The starting design was a 63-residue minibinder modelled with its second and third helices lying against the UPF0125 protein YfjF from Salmonella typhimurium. None of the binders described here was made or tested; all structures and binding effects are predictions.

Target sequence: MPDKLVVEVAYALPEKQYLQRVTLEEGATVEEAIRASGLLELRTDIDLAKNKVGIYSRPVKLTDTVQDGDRVEIYRPLIADPKALRRQRAEKSAGR

Starting sequence: GMSKEELLREARERLQKDPRYKKYGKLMEILLGEAKIYYSDEVEEYIDYVEDFLEEVIEREEQ

Co-folded model of the target and the binder:
């Protein structure tokens, strides 16, 4: 009998890191894993048409299949450039 | 100059060995994946942001 797959689905912000586990049938896609995780209901800022996704830092398509033990990672397109974000963090660490 | 892949490999090795980040391995890999996929032209700046990100997470957990 084909066994079920267990995958993790992750989405991380500094204030909250999400890591959801889902059980799926063999042949399940990346999109099916993300939707089964419940993250789209928890975070309205996730847009599968815009956010890129990966499995263990490897870019994947929503139509690719997942394997047992995969971690699907939803990445953020930062609104500000990395230099601006780094500068903002340094100012906070220096006491405002 | 040094390639983007070399920069990411060196950053991964350095961050993985840093005792401050010992329990944040999954988070670190997520952020380095984000760097690779979105910010390959700004890798050095993004790696600094990863460190700032991890420090903010640690600070929030200490509260």
């Amino acid at each position: 009998m084909p066994d079920k797959l267990v995958v993790e689905v992750a989405y991380a912000l500094p204030e909250k890191q999400y890591l959801q586990r889902v059980t799926l049938e063999e042949g399940a896609t990346v999109e099916e894993a993300i939707r089964a995780s419940g993250l789209l209901e928890l975070r309205t800022d996730i847009d599968l048409a815009k956010n890129k996704v990966g499995i263990y830092s490897r870019p994947v398509k929503l139509t690719d299949t997942v394997q047992d033990g995969d971690r699907v990672e939803i990445y953020r397109p930062l609104i500000a450039d990395p230099k601006a974000l780094r500068r903002q963090r340094a100012e906070k660490s220096a006491g405002r | 100059g040094m390639s983007k892949e070399e920069l990411l490999r060196e950053a991964r090795e350095r961050l993985q060995k840093d005792p401050r980040y010992k329990k944040y391995g999954k988070l670190m890999e997520i952020l380095l994946g984000e760097a690779k996929i979105y910010y390959s032209d700004e890798v050095e700046e993004y790696i600094d942001y990863v460190e700032d990100f991890l420090e903010e997470v640690i600070e929030r957990e200490e509260q």

On binder helix 2, Ile30 rested on the target's strand residues Ala10 and Glu73, while Glu34, Ile37 and Tyr38 met the target loop around Tyr75 and Arg76. On helix 3, Phe53 covered target Ala12, Leu13 and Pro14, and acidic side chains faced target Lys83, Arg86 and Arg89. Each candidate was built from, and compared with, the best design so far, called the working design.

The first candidate, Ile30Asn, was a probable large impairment to binding. Isoleucine had packed against target Ala10 and Glu73, and with asparagine the binder could not be placed reliably. A polar amide is costly to bury without hydrogen-bond partners, which suggests that this spot needs a nonpolar side chain.

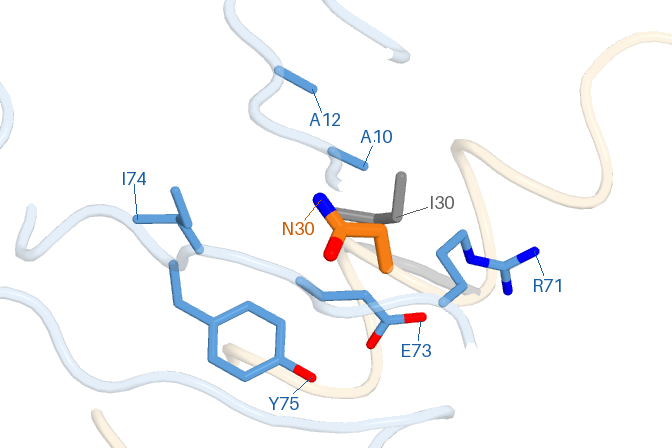
Ile30Asn is laid onto the earlier pose near target Ala10, Glu73 and Tyr75, with the old side chain gray, the new one orange and target residues blue. In every panel, a dashed line is a polar contact in that particular model; some don't hold up in repeat predictions, and the text doesn't count them.

Leu27Glu+Glu29Tyr was predicted to be strongly unfavorable. Binder Leu27 had lain against target Gln17, and binder Glu29 had hydrogen-bonded through its backbone to target Ser57. No dependable complex emerged, so the new charge, the bulky ring or both could have been responsible.

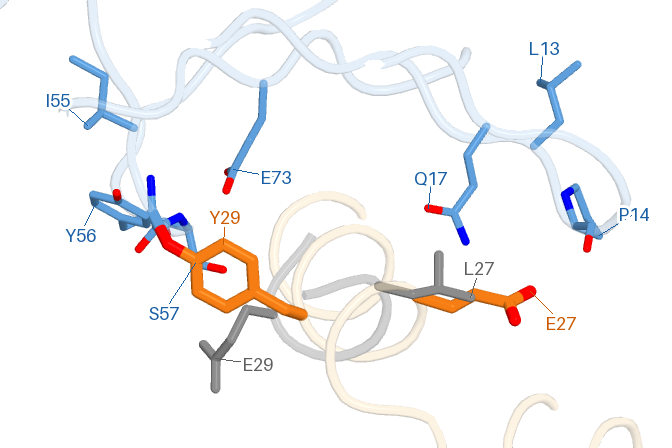
Leu27Glu+Glu29Tyr is shown with target Gln17, Ser57 and Glu73.

The binder with Arg60Tyr was a stronger predicted hit than the working design and replaced it. Arginine, near the end of helix 3, had touched only target Glu15; tyrosine also reached target Pro14. Aromatic rings stack well on proline, a plausible source of the gain. Elsewhere, binder Glu34 gained a salt bridge to target Arg76, while binder Tyr38 lost contact with target Lys52 and Tyr75.

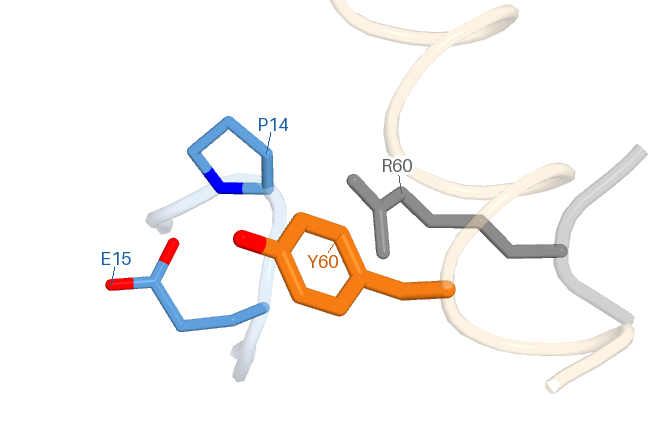
Arg60Tyr is shown beside target Pro14 and Glu15.

The Tyr39Leu variant was computed to perform worse than the working design. This residue, in the loop between the two binding helices, still touched target Pro82 but gave up a hydrogen bond to the backbone of target Ala80. Leucine has no hydroxyl, and the missing bond may explain the decline.

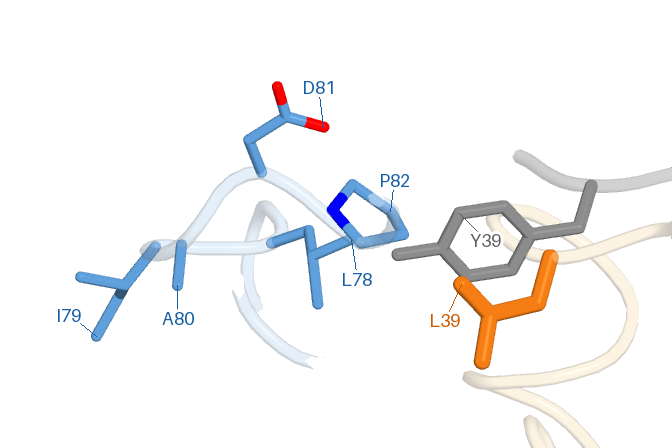
Tyr39Leu is shown along the target segment from Leu78 to Pro82.

With Leu7Ile+Phe53Asn, the modelled association seemed to deteriorate. Binder position 7, on helix 1, had no lasting target contact in either form. Binder Asn53 hydrogen-bonded to target Arg76 but surrendered the ring's packing against target Ala12, Leu13, Pro14 and Arg76. That loss of nonpolar cover is the likelier cause, although the substitutions were not separated.

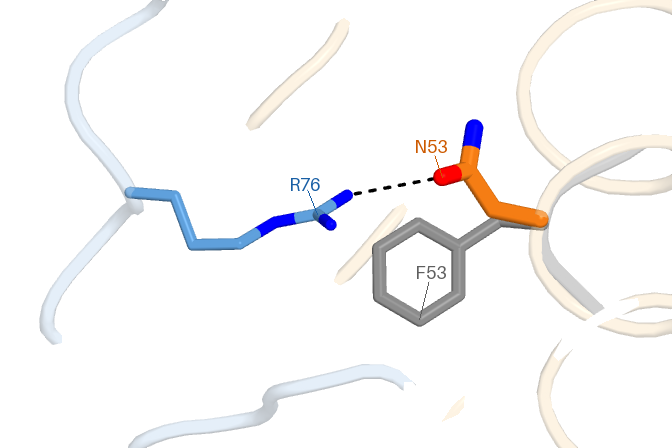
Phe53Asn is shown near target Arg76, with the old binder laid onto the new pose.

All told, the Lys26Arg+Glu56Phe variant was expected to bind far more weakly. Binder Lys26 had formed a salt bridge with target Glu8 while lying against target Leu19 and the like-charged Arg71; binder Glu56 had touched target Pro14. The larger side chains may have fitted poorly, but there was no trustworthy arrangement in which to check.

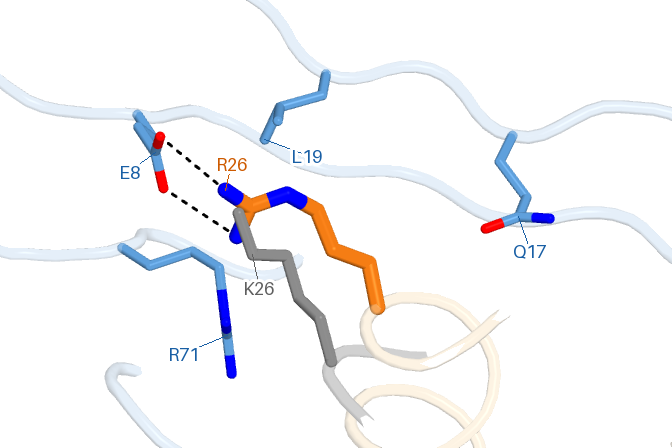
Lys26Arg is shown among target Glu8, Gln17, Leu19 and Arg71.

Leu27Met+Glu44Leu+Tyr49Gly amounted to a severe predicted impairment, and the binder's position became uncertain. Its Leu27 had contacted target Gln17, its Glu44 had only grazed target Arg86, and its Tyr49 had hydrogen-bonded to target Arg76. Glycine removes that last side chain and tends to destabilize helices, making it a reasonable but unproven suspect.

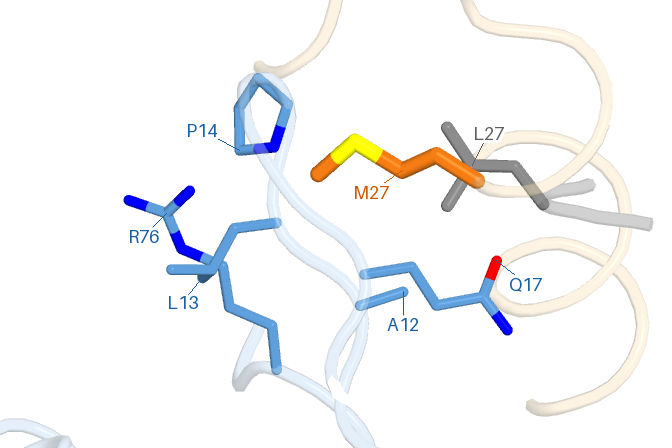
Leu27Met is shown near target Leu13, Pro14 and Gln17.

Glu34Gln+Lys36Glu was computed to be highly unfavorable. Binder Gln34 stayed against target Tyr75 but lost glutamate's salt bridge to target Arg76 and the hydrogen bond to that residue's backbone. Binder position 36 only brushed the target loop around Ser57, before and after. Neutralizing the arginine's partner therefore seems the better explanation, though the charge reversal may have contributed.

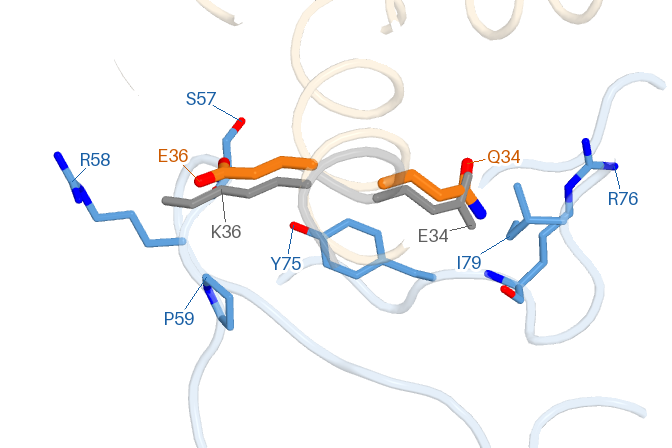
Glu34Gln+Lys36Glu is shown with target Ser57, Arg58, Tyr75 and Arg76.

The binder with Lys26Val+Glu44Asp+Asp52Trp was a weaker predicted hit than the working design. Its Val26 kept contact with target Leu19 but not Glu8 or Arg71, and its Asp44 remained peripheral. Binder Trp52 reached target Ile79 and Ala80 in addition to Leu85. Meanwhile, target Arg76 lost its salt bridge with binder Glu34 and its hydrogen bond with binder Tyr49, so polar losses may have outweighed the added packing.

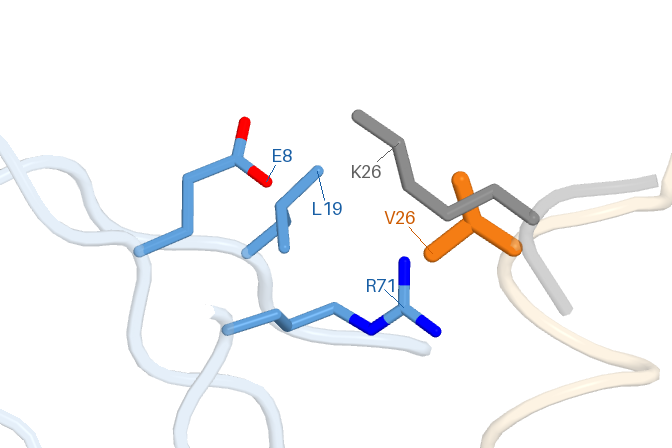
Lys26Val is shown beside target Glu8, Leu19 and Arg71.

Against the target, Ile37Val+Phe53Leu+Tyr60Phe was predicted to perform much worse than the working design. The original side chains had rested, respectively, on target Lys52 and Tyr75, on the target patch around Leu13, and on target Pro14 and Glu15. Each substitution trimmed a contacting residue, but without a credible complex their effects could not be told apart.

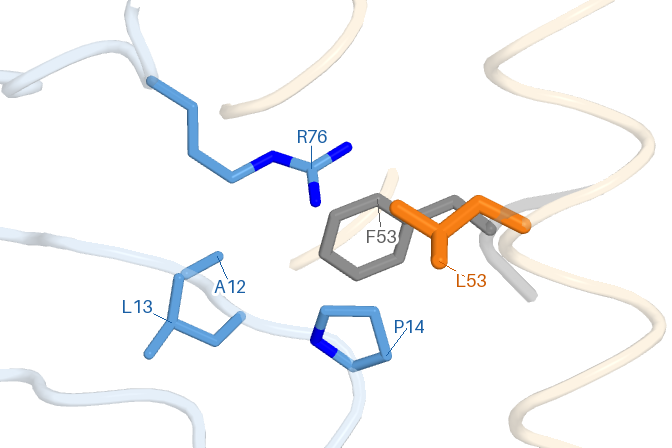
Phe53Leu is laid onto the earlier pose near target Ala12, Leu13, Pro14 and Arg76.

With Glu29Ser+Lys36Trp, the modelled association seemed to improve, and both substitutions were carried forward. Binder Ser29 kept the backbone hydrogen bond to target Ser57 and added side-chain bonds to target Ser57 and Glu73. A small hydroxyl probably suits that acidic neighbor better than another carboxylate. Binder Trp36 settled against target Arg58 and Pro59, which lysine had scarcely reached. Helix 1 also engaged, its Glu5 pairing with target Arg58 and its Leu8 touching target Ser57. Either substitution, or both, could account for the gain.

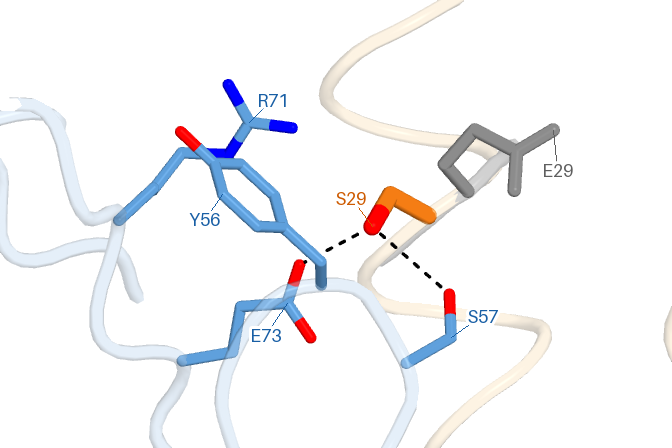
Glu29Ser is shown with target Tyr56, Ser57, Arg71 and Glu73.

Overall, the Asp48Thr+Asp52Glu+Tyr60Phe variant was expected to bind much more weakly. The binder's two aspartates had made only glancing contact around target Leu85, Arg86 and Arg89, whereas its Tyr60 had lain on target Pro14 and Glu15. As with the earlier candidate containing Tyr60Phe, no reliable placement was found. This hints that the hydroxyl matters, although its removal was never examined alone.

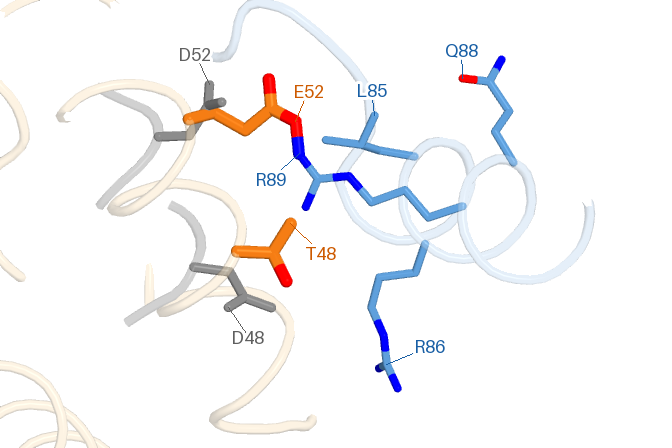
Asp48Thr+Asp52Glu is shown near target Leu85, Arg86 and Arg89.

Tyr60Lys was a probable major impairment to binding. It removed the ring from target Pro14 and Glu15 and left no convincing bound arrangement. Lysine could in principle pair with that glutamate, but a complementary charge apparently could not replace aromatic packing.

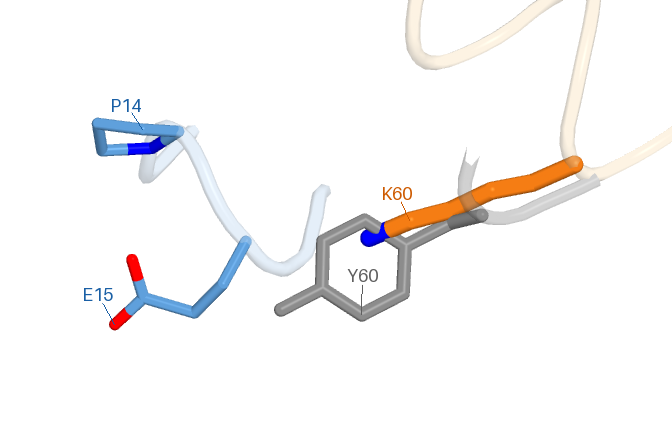
Tyr60Lys is shown beside target Pro14 and Glu15.

Lys26Ile+Tyr39Leu+Glu51Lys was predicted to be strongly favorable and became the working design. Binder Ile26 gave up the salt bridge to target Glu8 but packed against target Arg71 without lysine's repulsion, and that arginine gained a hydrogen bond with binder Ser29. Binder Leu39 retained target Pro82 while losing Ala80 and Asp81, and binder Lys51 lost glutamate's salt bridge to target Arg89.

Contacts that were mostly lost do not readily explain so large a gain. Relief of repulsion is one possibility, but Lys26Val had also removed that charge, in a candidate that fared worse. Tyr39Leu alone had been unfavorable in an earlier background, so the credit belongs to the combination.

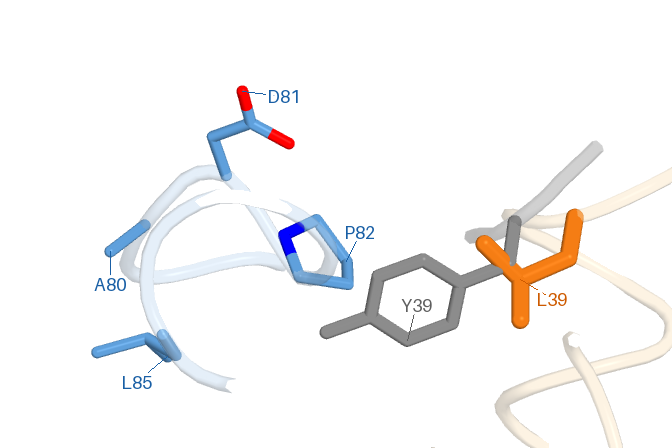
Tyr39Leu is shown with target Ala80, Asp81, Pro82 and Leu85.

The binder with Tyr60Arg was a weaker predicted hit than the working design. Restoring the starting residue preserved contact with target Glu15 but lost target Pro14. This mirrored the earlier forward substitution and supported the inference that the ring's contact with proline is useful.

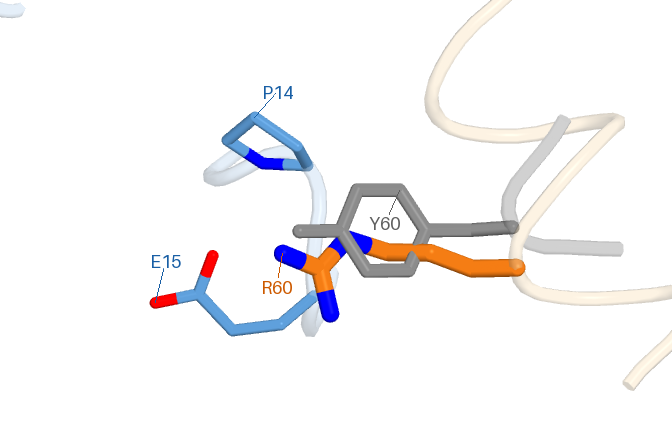
Tyr60Arg is shown next to target Pro14 and Glu15.

The Glu59Asp variant was computed to perform on par with the working design and was not retained. The glutamate, on binder helix 3, had only skimmed target Lys92, and the shorter aspartate made no persistent contact. With the charge preserved, there was apparently little to lose.

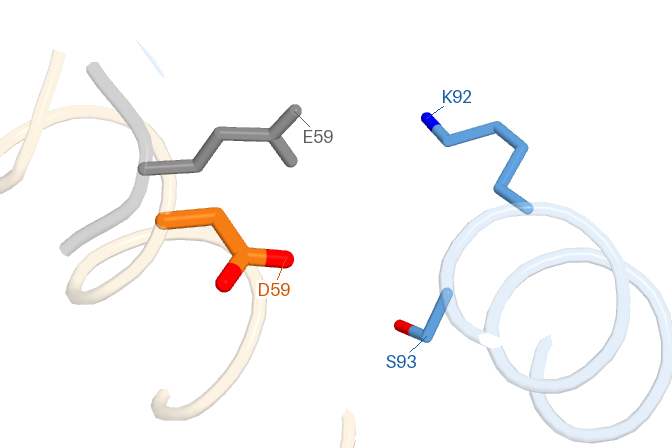
Glu59Asp is shown near target Lys92 and Ser93.

With Glu5Tyr+Leu27Ser+Phe53Val, the modelled association seemed to deteriorate sharply. Binder Tyr5 still touched target Arg58 but could not form the salt bridge, and binder Ser27 exchanged packing on target Gln17 for a hydrogen bond. Binder Val53 lost all steady contact with target Ala12, Leu13, Pro14 and Arg76. Valine is nonpolar but seems too short for this patch, although all three substitutions may have contributed.

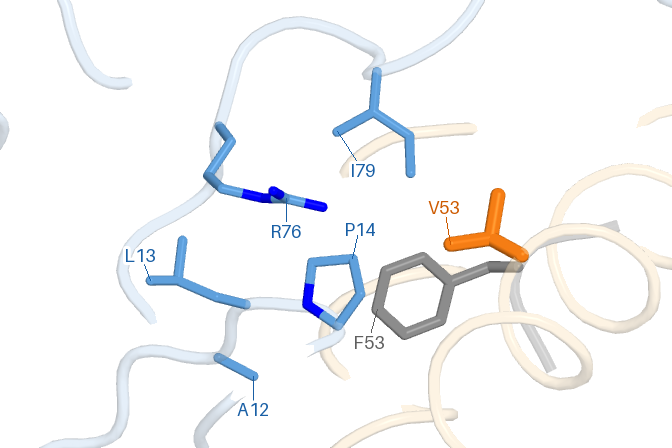
Phe53Val is shown with target Ala12, Leu13, Pro14 and Arg76.

The best design overall carried Lys26Ile+Glu29Ser+Lys36Trp+Tyr39Leu+Glu51Lys+Arg60Tyr. It was predicted to bind far better than the starting design, with a confidently modelled interface.

Final sequence: GMSKEELLREARERLQKDPRYKKYGILMSILLGEAWIYLSDEVEEYIDYVKDFLEEVIEYEEQ

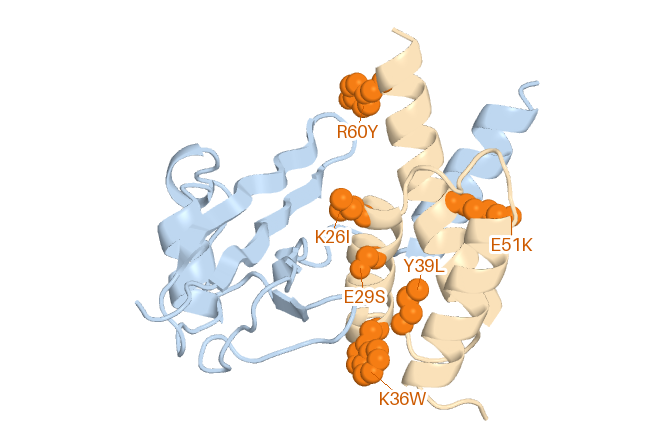
The whole final complex is shown with the target pale blue, the binder pale orange and the side chains that differ from the start as orange spheres.

For this target, the predictions favor a binder that covers the region around target Pro14 with aromatic rings. Tyrosine at binder position 60 has the most direct support, and every candidate that replaced binder Phe53 fared worse, though always with other substitutions present. On binder helix 2, they favor nonpolar Ile30 against the target's strands and, less certainly, acidic Glu34 beside target Arg76. Small, hydrogen-bonding Ser29 and broad Trp36 are supported as a pair on the binder, facing the target loop from Ser57 to Pro59. Uncharged binder Ile26 beside target Arg71 is supported only together with the binder's Leu39 and Lys51.

The predictions argue against a polar amide at binder position 30, a basic side chain at 60 and, on evidence from combined substitutions, a smaller side chain at 53 or loss of the negative charge at 34. At the rim, binder position 59 appears to accept either acidic residue.